The target is lactoylglutathione lyase.

Target sequence: MSGLTTEEVLACISKRDPDTEQFYLQQTMLRVKDPKKSLVFYSNVLGMRLLHKLDFPAMKFSVYFMGFEKDEDIPNNDEERLAWCFSRKGTLELTHNWGTESDETNYHNGNSEPRGFGHIGIAVPDLEASCERFEKMGVPFKKKPTDGVMKTIAFILDPDGYWIEIFNPKKIL

Starting minibinder: SEEEVQRIVNELFKKAYEFIEKLADNNPAARAALRYLYKGYLHGLSEPMTLEQAEEFIKELFAKYNLDLEEFKKYVS

Predicted complex (target, then binder):
């Protein structure tokens, strides 16, 4: 039993249907236990901006769209901002079911049985400098660059224990 | 039954979508309302809501975007 050959992989990849030409990956959603902790982490540690917040009181949940947009590009008008937010690529949607911050909720991160979603990746310009900064801030690591043979990546943990791969795309082999 | 409740909830969302969609061409608030309705619906697929929650959500949606709830009630009656 082995992985697919290159030929088998290419046979799986059809010619791109023109109908998909304007598709984009808009969001990855993570459930969060405590949005105060998550918002601080993604904004302060990783530099993401709050693109938009939506509250759903009847269903007792909120969503927070985070991303690497410039503050000056965020529209002031709420209806325009909502449409603009959904046009951003590669956003992170943090979903908070109200009350989980104070109860026994503990979301599974996919990296133990039953395995599933693994992690998101954040590209940085200088891995060593970034990791030094993360350590000084008290950010927990799943794997530091110095913890093994693969010195070109790190894994940090967000407040819910979700894995975040940190890497410099110009230095990956 | 839980299945019957979800069928009723889904029908309510469908009716709300149909009603608001007819307004969307000339109403930016209606377009925003469709996006809000959509997020509520998607959340309900993994986090099922009660009928009471769904009815309250529809009321909140219409109030948030200044849509005519009484006309909607006529539409679904």
């Amino acid at each position: 039993m082995s992985g697919l050959t290159t030929e088998e992989v290419l046979a799986c990849i059809s010619k791109r249907d023109p109908d998909t030409e304007q598709f984009y990956l808009q969001q990855t959603m993570l459930r969060v236990k405590d949005p105060k902790k998550s918002l601080v982490f993604y904004s302060n540690v990783l530099g993401m901006r709050l693109l938009h917040k939506l509250d759903f009181p009847a269903m007792k949940f909120s969503v927070y769209f985070m991303g690497f947009e410039k503050d000056e590009d965020i529209p002031n008008n709420d209806e325009e901002r909502l449409a603009w937010c959904f046009s951003r690529k590669g956003t992170l949607e943090l979903t908070h079911n109200w009350g989980t911050e104070s109860d026994e909720t503990n979301y599974h991160n996919g990296n133990s049985e039953p395995r599933g979603f693994g992690h998101i990746g954040i590209a940085v310009p200088d891995l060593e400098a970034s990791c030094e900064r993360f350590e000084k801030m008290g950010v927990p690591f799943k794997k530091k660059p110095t913890d093994g043979v693969m010195k070109t990546i790190a894994f940090i943990l967000d407040p819910d224990g979700y894995w975040i791969e940190i890497f410099n795309p110009k230095k990956i082999l | 039954s839980e299945e019957e409740v979800q069928r009723i909830v889904n029908e309510l969302f469908k009716k709300a979508y149909e009603f608001i969609e007819k307004l969307a061409d000339n109403n930016p608030a209606a377009r925003a309302a469709l996006r809000y309705l959509y997020k509520g619906y998607l959340h309900g697929l993994s986090e099922p809501m009660t009928l009471e929650q769904a009815e309250e959500f529809i009321k909140e949606l219409f109030a948030k975007y200044n849509l005519d709830l009484e006309e909607f009630k006529k539409y679904v009656s």

The structures here are computed, so every effect on binding is a prediction rather than a measurement.

Trial 1 makes Y36E in the binder's second helix and E47F in the following loop, and predicted affinity decreases against the starting design, the first reference. There, binder Y36 lies against target D55 and F56 and hydrogen-bonds to the D55 backbone, while binder E47 forms a salt bridge with target R31 and a hydrogen bond with target N97. The variant cannot be placed reliably, so its contacts are unknown, and either substitution could be responsible.

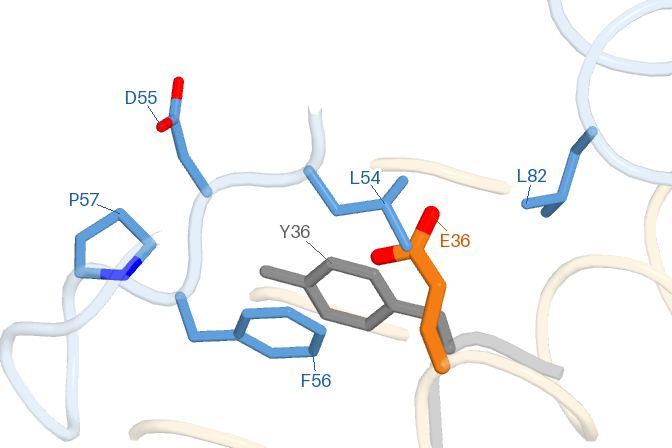
Y36E is shown near target L54, D55 and F56, with the old side chain gray, the new one orange and target residues blue. Only one of the repeated predictions is pictured each time, with dashes for its possible hydrogen bonds; only those that persist from model to model count as bonds in the text.

Trial 2 pairs Y36L with G40E, one turn along the helix, and is disfavored by the calculation. Binder G40 only grazes target F56, M59 and F61. No dependable model of the new complex emerges, but a charged glutamate plausibly suits this nonpolar patch poorly, and leucine may not replace the tyrosine ring.

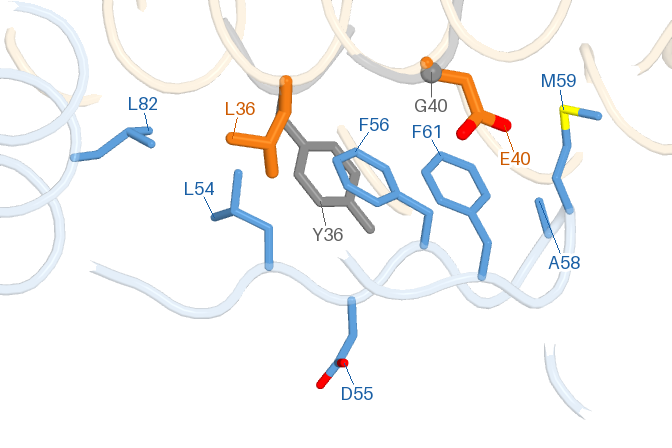
Y36L and G40E are shown with target D55, F56, M59 and F61.

With Y36F and the third-helix substitution Y65F, trial 3 is less likely to bind, by the model. Each removes only a hydroxyl, one from the tyrosine bonded to target D55, the other from a tyrosine at the fringe of target L82. The variant's placement is uncertain, leaving the cause unresolved.

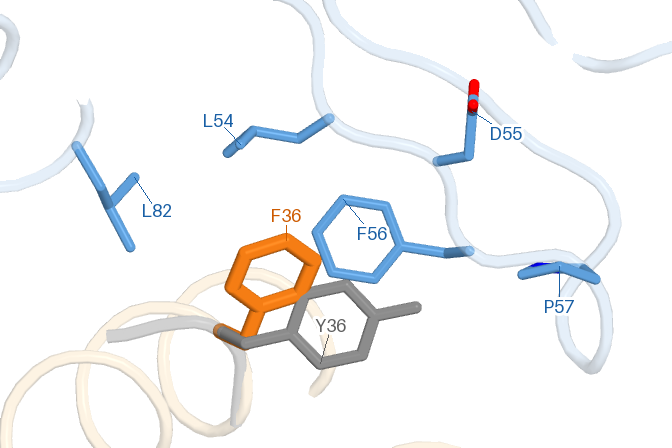
Y36F is shown beside target L54, D55 and F56.

Trial 4 introduces K39I and G40A in the second helix, and predicted affinity increases. Binder K39 has a hydrogen bond to target Q27 and a salt bridge to target E93. Isoleucine gives up both, keeps contact with target F56 and F86, and adds F61, while the new alanine methyl meets target F56 and M59. Better nonpolar packing probably outweighs the lost polar bonds, though neither substitution is tested alone. Binder Y36 also trades target D55 for L54 and L82, so its hydrogen bond appears dispensable here. This design becomes the reference.

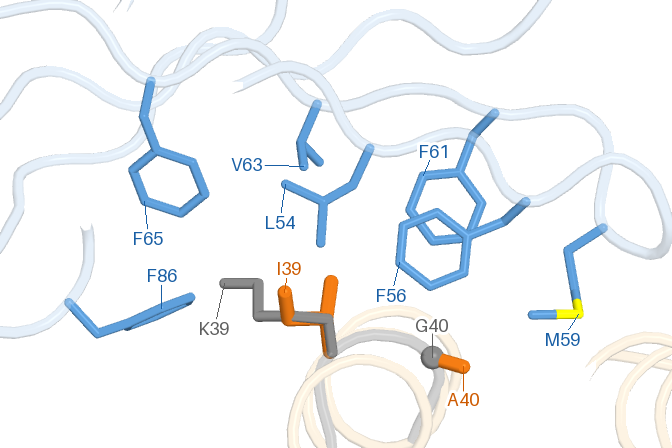
K39I and G40A are shown among target F56, M59, F61 and F86.

Trial 5 combines Y36R, I39T, M49K and E60H, and is predicted to destabilize the complex greatly. In the reference, binder Y36 and I39 cover the nonpolar surface around target F56, loop residue M49 meets target M59, and third-helix E60 skims target P57 and A58. The new contacts cannot be assigned with confidence, but putting charged or polar groups on so much hydrophobic surface is a likely cost.

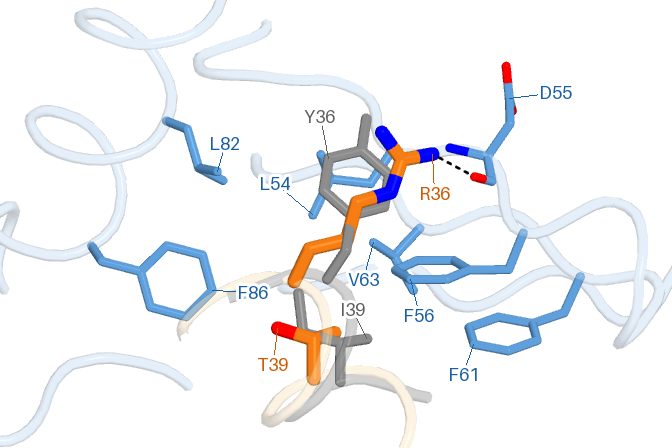
Y36R and I39T are shown with target L54, F56, F61 and F86.

In trial 6, M49Q and E60F together decrease predicted affinity. The glutamine still reaches target M59, and the phenylalanine rests on target P57. Binder F13 and Q53 gain contacts and Y36 regains its bond to target D55, but binder P28 and Y36 let go of target E79 and L82, respectively. These mixed changes do not clearly explain the result, although a polar amide may be a poorer partner for methionine.

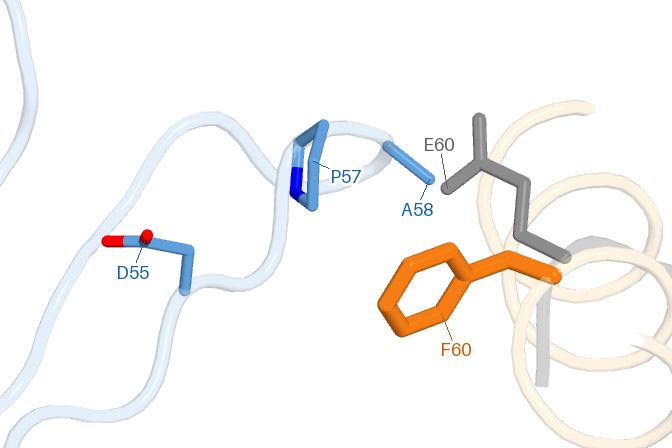
E60F is shown next to target D55, P57 and A58.

Trial 7 makes R35Y in the second helix and M49I in the loop, and is strongly favored by the calculation. Where the arginine touches target L82 and F86, the tyrosine also covers A83, suggesting that a broad ring suits this nonpolar helix face. Binder I49 keeps the contact with target M59, which binder H43 now joins, and binder R31 gains a salt bridge to target E79. The benefit cannot be divided between the substitutions, and both pass into the new reference.

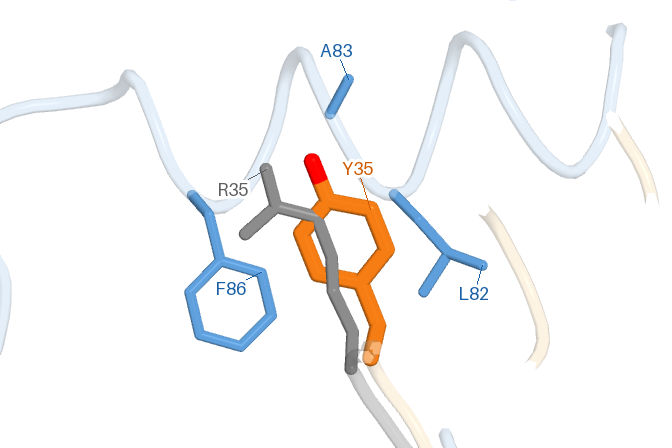
R35Y is shown against target L82, A83 and F86.

Trial 8 tests R31S in the binder's second helix and F57G in its third, and predicted affinity decreases. Serine loses the salt bridge to target E79. Glycine removes a ring that lies against target F56 and M59, leaving only a faint contact with target A58. Either loss could matter, and glycine may also weaken the helix.

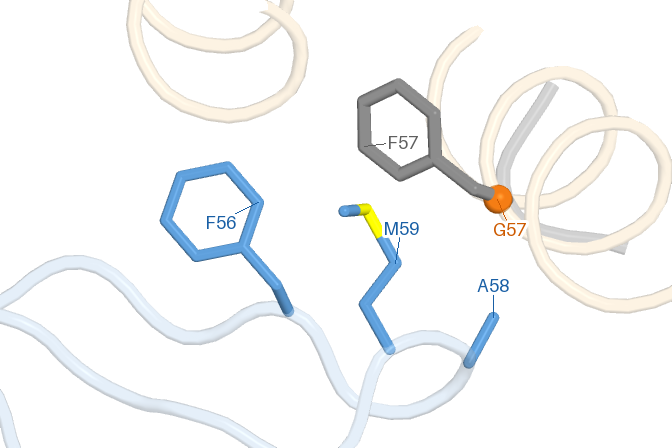
Binder F57G is shown with target F56, A58 and M59.

Trial 9, carrying A40Y, E47A, E56T and E60K, is far less likely to bind, by the model. In the reference, binder A40 sits against target F56 and M59, and binder E47 bonds to target R31 and N97. Binder E56 and E60 both meet target A58, with E60 hydrogen-bonded to its backbone. The variant has no trustworthy bound arrangement, so crowding by the tyrosine and lost polar bonds are only possible causes.

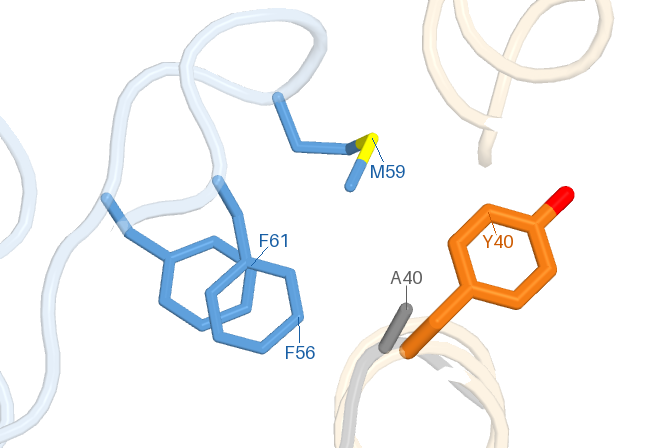
A40Y is shown facing target F56, M59 and F61.

Trial 10 makes E56D and E60K in the third helix, and the pair is predicted to destabilize the complex. The shorter aspartate still contacts target A58, but the lysine loses the backbone hydrogen bond and merely brushes target P57 and A58. Binder Q53 loses its own bond to that backbone too, so a looser hold on this edge may be the cause.

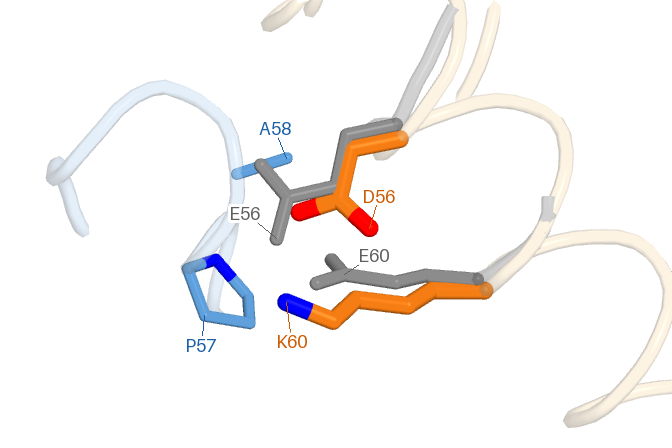
Binder E60K and E56D are shown beside target P57 and A58.

In trial 11, the binder receives R31H and A40Y, and predicted affinity decreases sharply. Histidine does not retain the salt bridge to target E79, and tyrosine keeps target M59 but loses F56. Binder H43 and E47 also lose their hydrogen bonds to target N97, and E47 its salt bridge to target R31. A bulky ring at position 40 may push this polar network apart, which would also fit trial 9.

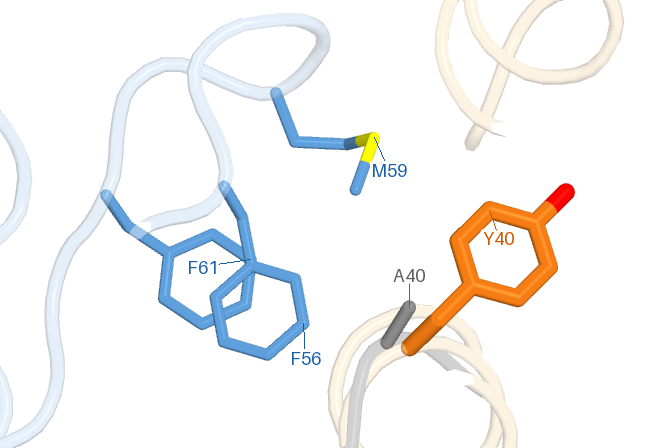
A40Y is shown with target F56, M59 and F61 around it.

Trial 12 couples Y35V with the reversion I49M and is disfavored by the calculation. Valine touches target F86 but no longer L82 or A83, while methionine preserves the contact with target M59. Binder R31 separates from target E79, and binder A40 from target M59. Reduced coverage of the target helix is a reasonable explanation, though the reversion may contribute.

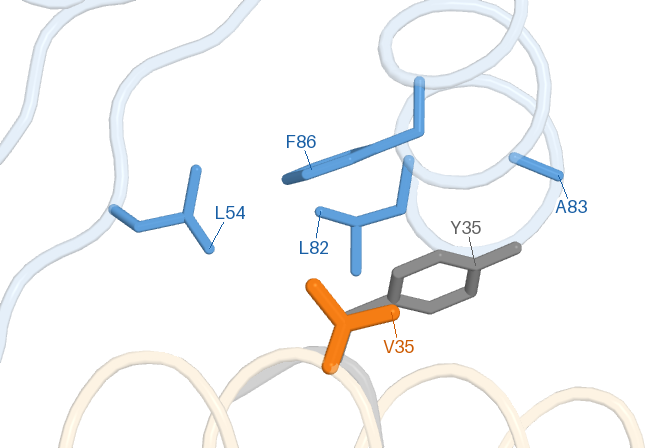
Y35V is shown near target L82, A83 and F86.

Trial 13 places Y35I and H43L in the second helix and is predicted to destabilize the complex severely. Isoleucine retains target L82 and F86 but misses A83, and binder R31 again loses target E79. Leucine keeps the histidine's contacts with target M59 and F61, but its side chain cannot hydrogen-bond to target N97. Position 43 may therefore need polarity as well as bulk, though its effect is not isolated.

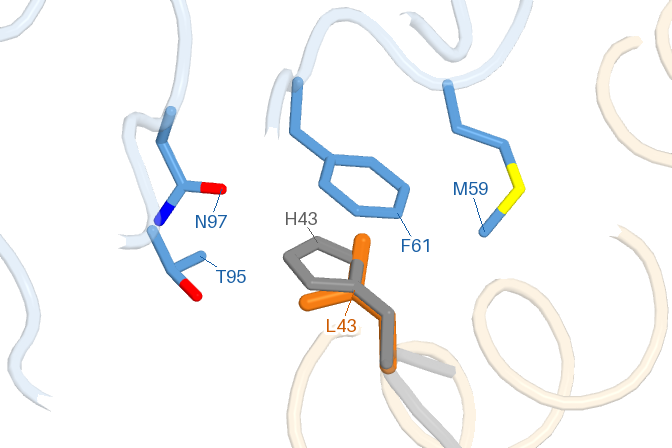
H43L is shown among target M59, F61, T95 and N97.

With binder substitutions R31N and E60N, trial 14 is less likely to bind, by the model. Binder N31 makes no lasting contact in place of the salt bridge to target E79, and binder N60 stays only loosely near target A58, without the backbone bond. Both replacements are shorter and neutral, so lost reach or charge probably matters.

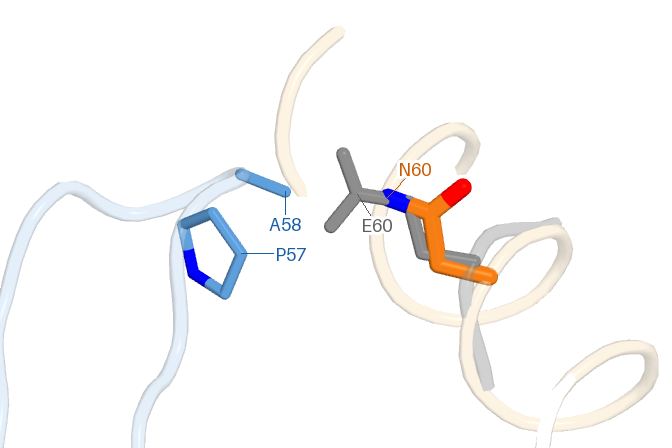
E60N is shown alongside target P57 and A58.

Trial 15 combines Y17N in the first helix, L42A and G44F in the second, and E56A in the third, and predicted affinity increases. Binder positions 17 and 42 have no persistent target contact before or after, and position 44 remains marginal to target M59. Binder A56 touches target A58 less than the glutamate does, and binder Q53 loses its bond to that residue's backbone. The contacts do not explain the gain. All four substitutions are carried forward.

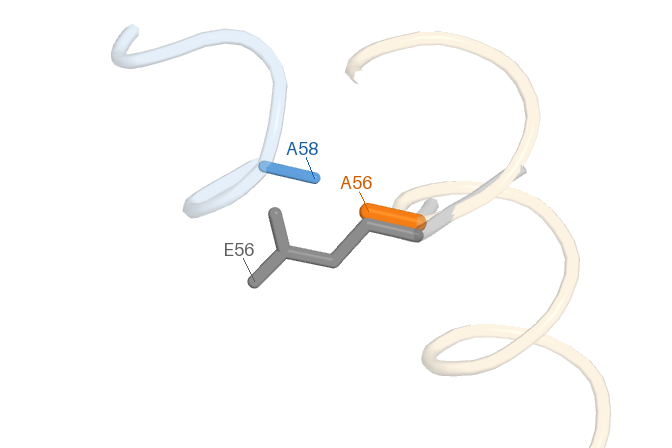
Binder E56A is shown next to target A58.

The design from trial 15 is the best overall, with predicted affinity far above that of the start. It carries Y17N, R35Y, K39I, G40A, L42A, G44F, M49I and E56A.

Final sequence: SEEEVQRIVNELFKKANEFIEKLADNNPAARAALYYLYIAYAHFLSEPITLEQAEAFIKELFAKYNLDLEEFKKYVS

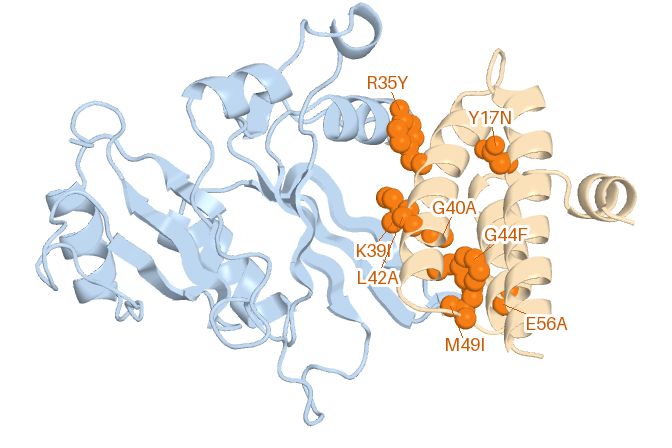
The final complex is shown with the target pale blue, the binder pale orange and side chains that differ from the start as orange spheres.

The predictions favor a hydrophobic center supplied mainly by the binder's second helix, although every preference is inferred from combined substitutions. Binder position 35 suits a broad aromatic ring over target L82, A83 and F86, and position 36 a tyrosine against target L54, F56 and L82. Binder position 39 suits a branched nonpolar side chain, with the final isoleucine reaching target L54, F56, F61, V63, F65 and F86. A small alanine at binder position 40, together with binder I49 and F57, covers target M59.

Around that center, the calculation favors specific polar partners: binder R31 with target E79, binder H43 with target N97, binder E47 with target R31 and N97, and binder E60 with the backbone of target A58. The designs it disfavors put charge or bulk at binder position 40, replace the rings at 35, 36 or 57, make 39 or 49 polar, or remove the side chains that form those surrounding bonds.